Mutational analysis of an antibody Fv designed against TonB

The starting design was an antibody Fv modelled against the energy transducer TonB from Massilia. All structures and binding effects described here were predicted by computation and should not be taken as experimental findings.

Target sequence: MSGSSLSPYRKLRIVATALAAAILGACAQTPRTAPADGATKAVVLFQSCAKPDWPDEDFRAGHDGTVTLNFLVGADGKATQATILKSSGYPAMDEAARDGIVKCQFKPATVDGTPVERWTQMQYVWSHG

Starting design: VH: EVQLQQSGPELVKPGASVKISCKASGYPFTHLTMNWMKQSPEKSLEWIGEIDPESGGTTDNQKFKAKATLTVDKSSSTAYMQLKSLTSEDSAVYYCARNRLDYWGQGTSVTVSS VL: DIVLTQSPASLAVSLGQRATISCRASESVTLGRYNGLQWYQQKPGQPPKVLIYAASKLESGVPARFSGSGSGTDFSLNIHPVEEDDIAMYFCQQKHFGTVTFGGGTKLEIK

In silico complex, binder last:
């Protein structure tokens, strides 16, 4: 080994190893999986009600469509307000869906496990198949 | 052609149970609710309840909640109503009707006699 | 539950005259554009048959001499002119918020 041309490069130090050991001394725990942000959305319980009645004229005419509804669901799981956000193209079918689903029980939204009043969107599909 | 074909007449003893069927044809069975009605000779029509054939969800008249159980069989497009603990007061004609009651079955006579 | 009170319970009308049957609801049966009030004709040994839906709309195949009117809580069925084929029981019915009630019925006879 040429002593004059080699820097003390062989003093590749344990420095990197000592720094890595200091990281292992942290007491931080990886958080356990928790529900994201602690909030849940309100969800309709379809077993709690019969489906909306199809308006007879629209059913017989073969009218299909999807209505987007918005419900204000109380902490008690009852809807107190209902609006049509996007029409199916058939106003009577939109109204029937709103009026039929507003009577259902909902599982209320929660924040950290506590029921809260919250708007929730849903789609209702009118389809002859 | 929409048809609601009900099961035949029933002559039964007090305390028995009966299961009435309503077979739907001519429309997609799971798309519309099915309703059940009672009509006795001295009384107006009474609604017993309705069932959603897709979900099995019901809305019941409280008067009949302990008396009647509504079910469906999707594969046969048939709705059922079971009446239990029959008495002479249950003697009536029973009807099924779809949706907003636009089509009715022919009726099923139930006679409860000792 | 919404109670429907029909009057009269029995009505005798001469051929060619007008028959009027009243149905009064204990609460409004109108919700937005929806009116759940229907009228039925029932002949002996037959199921009820729809005459009028949405309070005033004539069911397909029903003669124009049948008409319905009213809103909110007060409704009427009119038959003019009355014909012999009209001898039957007549019922009003509502389906509102998923519950169904019927009027007590009106027997129409020809005198």
């Amino acid at each position: 080994m040429s002593g004059s041309s080699l820097s003390p490069y062989r003093k590749l130090r344990i420095v990197a190893t000592a720094l890595a050991a200091a990281i292992l001394g942290a007491c931080a725990q990886t958080p356990r999986t928790a529900p994201a942000d602690g909030a849940t959305k309100a969800v309709v319980l379809f077993q709690s009600c019969a489906k909306p009645d199809w308006p007879d004229e629209d059913f017989r005419a073969g009218h299909d469509g999807t209505v987007t509804l918005n419900f204000l669901v109380g902490a008690d799981g009852k809807a107190t307000q209902a609006t049509i956000l996007k029409s199916s193209g058939y106003p009577a079918m939109d109204e029937a869906a709103r009026d039929g689903i507003v009577k259902c029980q909902f599982k209320p939204a929660t924040v950290d496990g506590t029921p809260v009043e919250r708007w929730t969107q849903m789609q209702y599909v009118w389809s002859h198949g | 052609e929409v048809q609601l074909q009900q099961s035949g007449p029933e002559l039964v003893k007090p305390g028995a149970s009966v299961k009435i069927s309503c077979k739907a044809s001519g429309y997609p069975f799971t798309h519309l609710t099915m309703n059940w009605m009672k009509q006795s000779p001295e009384k107006s029509l009474e609604w017993i309840g309705e069932i959603d054939p897709e979900s099995g969800g019901t809305t019941d008249n409280q008067k009949f909640k302990a008396k009647a159980t509504l079910t469906v069989d999707k594969s046969s497009s048939t709705a059922y109503m079971q009446l239990k603990s029959l008495t002479s007061e249950d003697s009536a004609v029973y009807y099924c009707a779809r949706n907003r009651l636009d089509y009715w079955g022919q009726g099923t006579s139930v006679t409860v006699s000792s | 539950d919404i109670v429907l009170t029909q009057s009269p319970a029995s009505l005798a009308v001469s051929l060619g005259q007008r028959a009027t049957i009243s149905c009064r609801a204990s609460e409004s049966v109108t919700l937005g554009r929806y009116n759940g009030l229907q009228w039925y004709q029932q002949k002996p040994g037959q199921p009820p048959k729809v005459l009028i839906y949405a309070a005033s709309k004539l069911e397909s195949g029903v003669p124009a001499r049948f008409s319905g009117s009213g809103s909110g809580t007060d409704f009427s069925l009119n038959i003019h002119p009355v014909e012999e084929d009209d001898i039957a029981m007549y019922f009003c019915q509502q389906k509102h918020f998923g519950t169904v009630t019927f009027g007590g019925g009106t027997k129409l006879e020809i005198k």

Residues were numbered sequentially along each chain, not by an antibody scheme, with binder positions labelled heavy or light. The heavy chain lay along target A50 to R60. Heavy H31 and L32 rested against target W54, heavy D52 and E54 formed salt bridges with target K51, and heavy N99 hydrogen-bonded to target D56 and the W54 backbone. Light K95, K57 and E59 paired with target D53, E57 and R60, respectively, while CDR-L1 reached the target helix bearing E95 and D99.

(1) In the light L31K mutant, predicted binding was far weaker than in the starting design. The CDR-L1 leucine had rested against target D99, whereas lysine found no stable partner despite its complementary charge. The Fv shifted, gaining contacts through heavy R100 but losing others, including the hydrogen bond from heavy T33 to target D53.

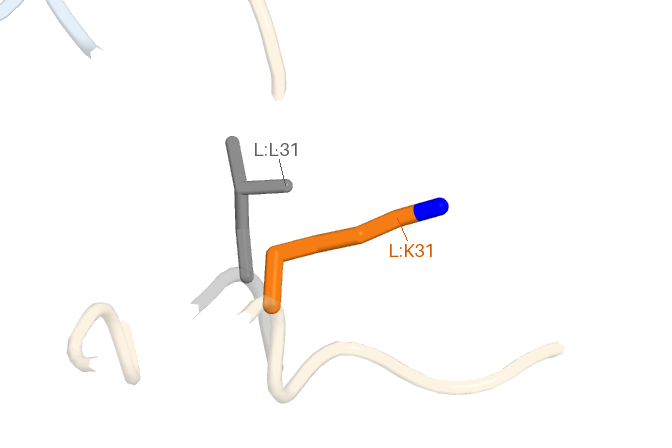
Light L31K, with the old side chain gray and the new one orange; target residues, blue in close-ups, lay too far away to be drawn. These views use one predicted model apiece and draw its polar contacts as dashes; the discussion ignores those that don't recur across predictions.

(2) Heavy D52N made the modelled binder much less adherent. The CDR-H2 aspartate had contacted target A50 and held K51 through a salt bridge and a backbone hydrogen bond. Asparagine, similar in size but neutral, gave no reliable pose, suggesting that the carboxylate mattered.

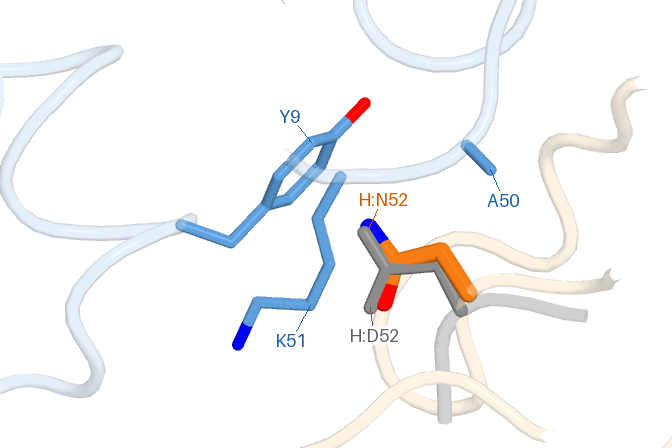
Heavy D52N beside target Y9, A50 and K51.

(3) With heavy P28V and light R33Y, predicted affinity rose. In CDR-H1, valine lost the proline's contact with target F59. In CDR-L1, tyrosine kept the contact with target E95, added a backbone hydrogen bond to it and reached P91. Aromatic rings pack well against proline, a plausible source of the gain, although neither mutation was tested alone. Both were carried forward in the new running best.

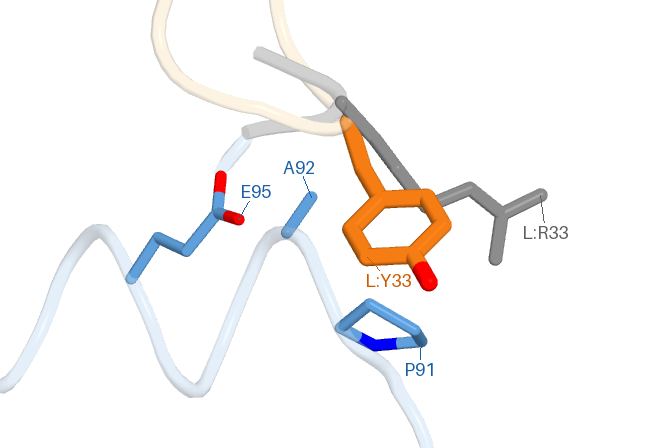
Light R33Y beside target P91, A92 and E95.

(4) The mutant combining heavy D52Y and light F97L was predicted to bind far worse than the running best. It removed the carboxylate beside target K51 and the CDR-L3 ring that had lain against target S7, Y9 and D99. No dependable pose emerged, and either loss could have been responsible.

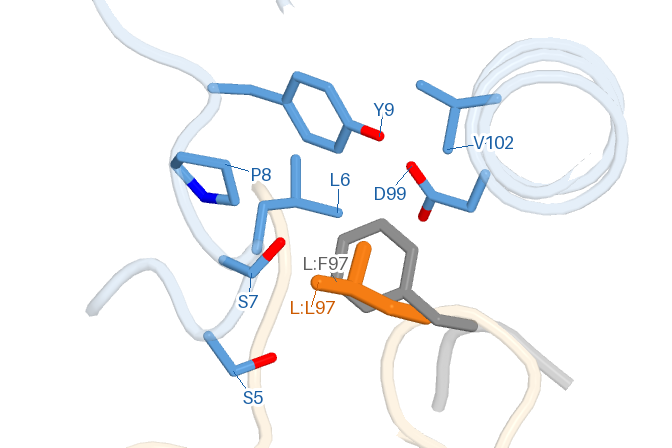
Light F97L overlaid on the earlier pose, near target S7, Y9, D99 and V102.

(5) According to the model, heavy T30E with heavy N99K severely compromised binding, leaving the pose uncertain. Heavy T30 had made a backbone hydrogen bond to target K51, and heavy N99, in CDR-H3, had bonded to target W54 and D56. A long lysine probably could not reproduce that geometry, but its effect was not isolated.

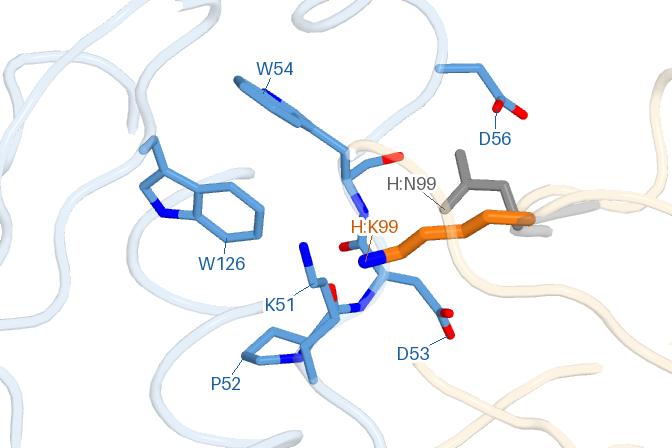
Heavy N99K overlaid on the earlier pose, near target D53, W54 and D56.

(6) In the light Y34P mutant, computed binding was far weaker than in the running best, and no credible pose remained. The tyrosine had only grazed target A92 and E95. Proline restricts the backbone and lacks an amide hydrogen, so it may have distorted CDR-L1.

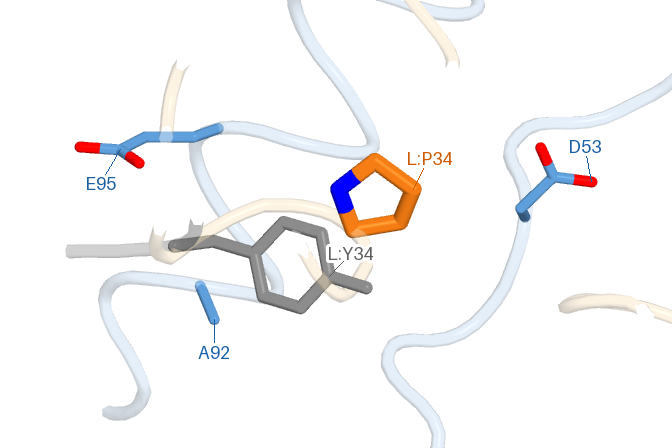
Light Y34P overlaid on the earlier pose, near target D53, A92 and E95.

(7) Light V29Q and T30E together loosened the binder's predicted hold. Neither original CDR-L1 residue had a persistent target contact, and of the replacements only glutamate brushed target E95, a like charge. Heavy H31 lost its packing with target W54 and F59, and heavy E50 its salt bridge to target K103, suggesting an indirect effect across the interface.

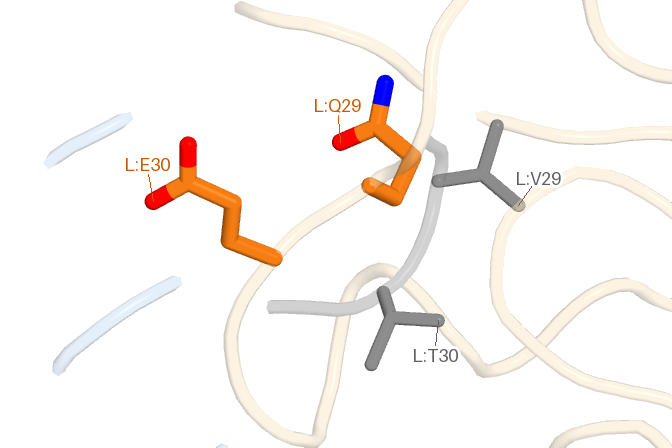
Light V29Q and T30E, with no target residue near enough to be drawn.

(8) With heavy G57K, predicted affinity fell sharply. This CDR-H2 glycine had skimmed target F46, Q47, C49 and A50. Lysine pressed against target Q47 and C49, but the Fv moved, separating heavy H31 from target W54 and heavy E50 from target A50 and K103. There was probably too little room for a long side chain.

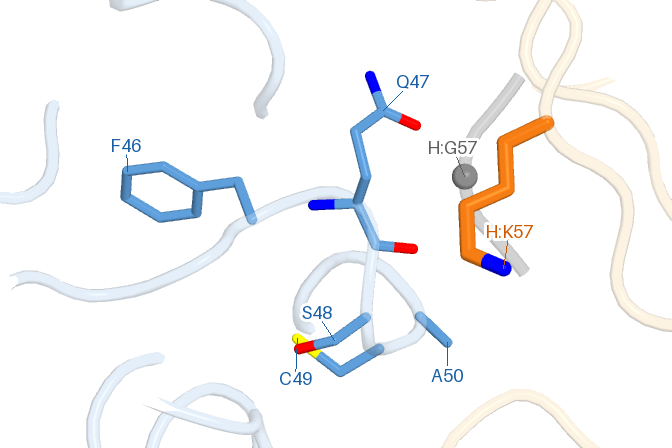
Heavy G57K beside target F46 through A50.

(9) The heavy L32A mutant was expected to bind far worse, and it could not be placed with confidence. The CDR-H1 leucine had nestled against target W54 and F59, an aromatic patch that alanine's methyl group was presumably too small to cover.

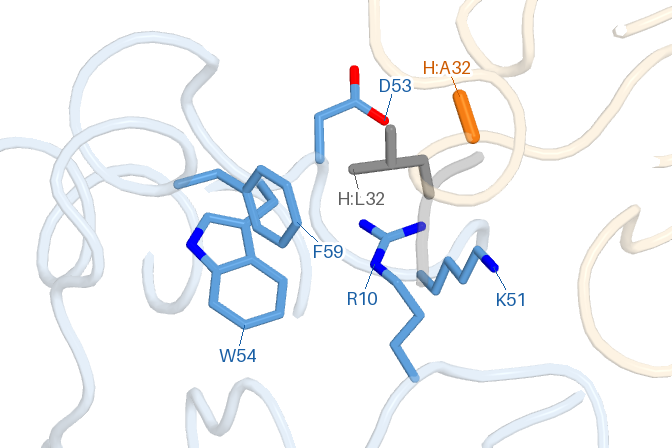
Heavy L32A beside target K51, D53, W54 and F59.

(10) In the calculations, heavy E54N with light L31F greatly impaired binding. In the running best, heavy E54 made only marginal contact with target K51, as did light L31 with target E95. The mutant had no reliable pose, and these slight contacts did not explain so large a loss.

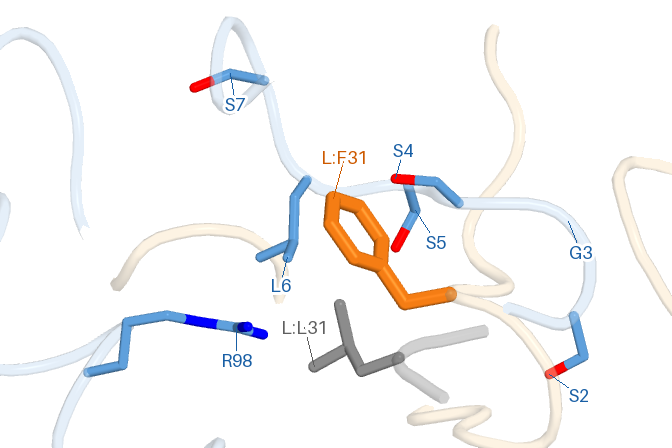
Light L31F overlaid on the earlier pose, near target S2 through S7 and R98.

(11) In the mutant carrying heavy I51V and R100N, predicted binding was much weaker, with no settled pose. Heavy I51 had scarcely reached target A50, while heavy R100 had lain against target D53. Removing a long, positive CDR-H3 side chain from this acidic surface may have been the more costly change.

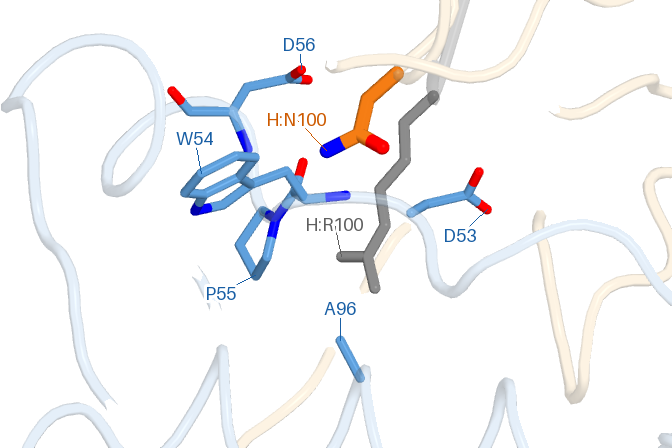
Heavy R100N overlaid on the earlier pose, near target D53 through D56.

(12) Heavy Y103P and light G32H left the modelled binder far less able to hold the target. The original residues had only brushed target R60 and E95, respectively. Proline may have bent CDR-H3, or histidine crowded CDR-L1, but no trustworthy pose was available to distinguish these explanations.

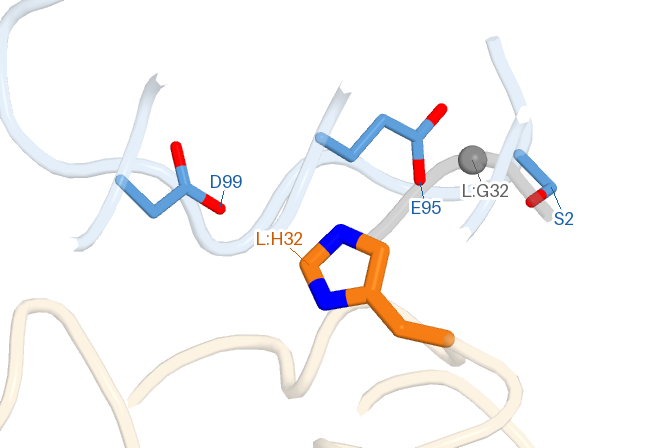
Light G32H overlaid on the earlier pose, near target S2, E95 and D99.

(13) With light F97Y, predicted affinity stayed about level. Tyrosine kept the contact with target D99 and exchanged those with S7 and Y9 for one with V102. The site apparently accepted either aromatic ring, and the running best retained phenylalanine.

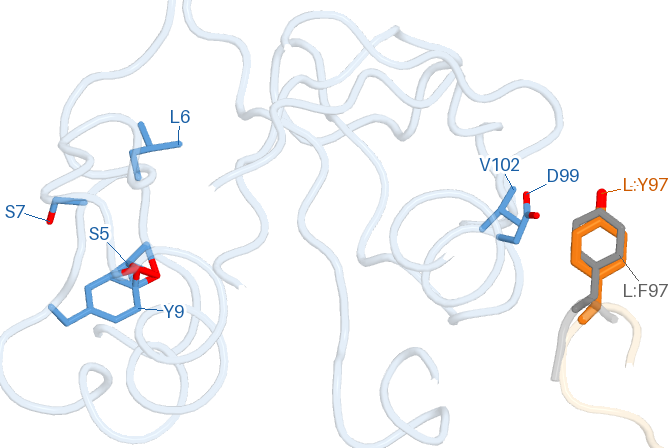
Light F97Y beside target S7, Y9, D99 and V102.

(14) The light T30D mutant was predicted to bind far worse and yielded no dependable pose. The threonine had no lasting target partner, so direct contacts offered no explanation. Together with mutant 7, the result suggested that an acidic side chain suited this loop position poorly.

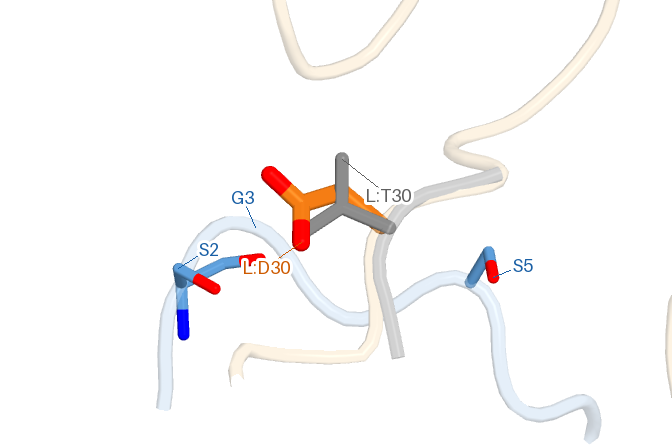
Light T30D overlaid on the earlier pose, near target S2, G3 and S5.

(15) According to the model, light G32D improved binding, and it was carried into the running best. Where glycine had only grazed target E95, aspartate made a backbone hydrogen bond, and neighbouring light L31 now packed against the same residue. Better seating of CDR-L1 may have outweighed the cost of bringing two negative charges together.

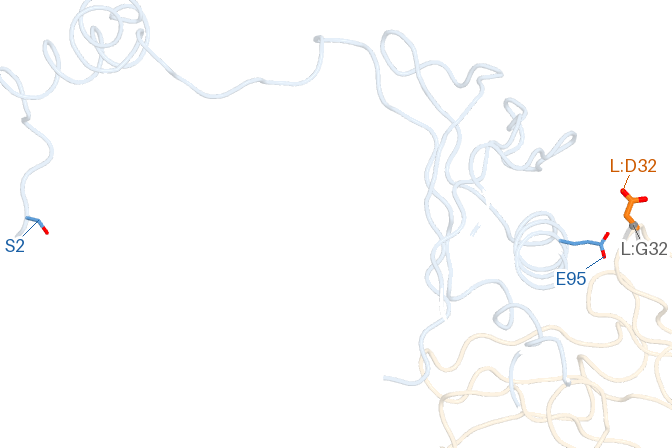
Light G32D beside target S2 and E95.

(16) In the light D32V mutant, computed binding was far weaker than in the new running best. Valine kept the backbone hydrogen bond to target E95, removed the like-charge pairing and contacted target G3, so the contacts did not account for the loss. A branched, nonpolar residue may have suited the loop less well than glycine or aspartate.

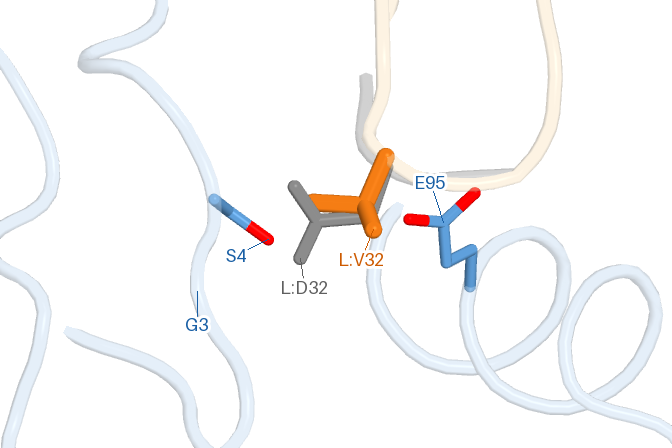
Light D32V beside target G3, S4 and E95.

(17) Heavy I51V with light L31Q left the predicted hold essentially unchanged, and neither was retained. Valine grazed target A50 as isoleucine had, while glutamine preserved packing with target E95 and added a hydrogen bond to D99. Tolerance of heavy I51V here pointed to heavy R100N as the likelier cause of the loss in mutant 11, although the backgrounds differed.

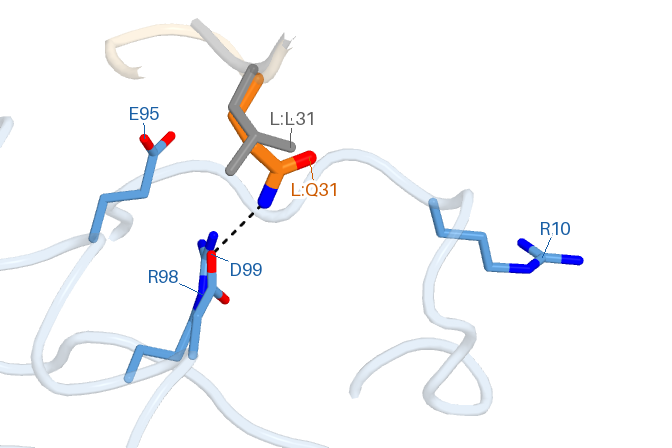
Light L31Q beside target R10, E95, R98 and D99.

The best design overall was mutant 15, which carried heavy P28V, light G32D and light R33Y. It was predicted to bind far better than the starting design, with moderate confidence in its modelled interface.

Final design: VH: EVQLQQSGPELVKPGASVKISCKASGYVFTHLTMNWMKQSPEKSLEWIGEIDPESGGTTDNQKFKAKATLTVDKSSSTAYMQLKSLTSEDSAVYYCARNRLDYWGQGTSVTVSS VL: DIVLTQSPASLAVSLGQRATISCRASESVTLDYYNGLQWYQQKPGQPPKVLIYAASKLESGVPARFSGSGSGTDFSLNIHPVEEDDIAMYFCQQKHFGTVTFGGGTKLEIK

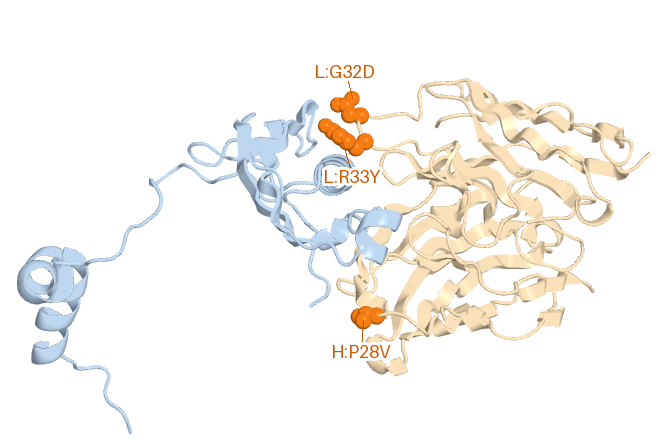
The final complex, with the target pale blue, the binder pale orange and the side chains that differ from the start shown as orange spheres.

Taken together, the predictions favored preserving the heavy chain's fit along target A50 to R60. This meant a sizeable hydrophobic residue at heavy 32 against target W54 and F59, glycine at heavy 57, and aspartate at heavy 52 beside target K51, although the final model showed only packing there. Paired mutations gave weaker support for a hydrogen-bonding asparagine at heavy 99 and arginine at heavy 100. Salt bridges from light K95, K57 and E59 and heavy D102 to target D53, E57 and R60 persisted but were not tested.

Along the target helix around E95, the predictions favored aspartate at light 32, tyrosine at light 33 (introduced alongside heavy P28V) and the original tyrosine at light 34. Light 97 accepted phenylalanine or tyrosine, and light 31 leucine or apparently glutamine. They disfavored acidic residues at light 30, lysine at light 31, valine at light 32 and proline at light 34. Charge alone was a poor guide on this acidic helix, where the shape and seating of CDR-L1 seemed to matter more.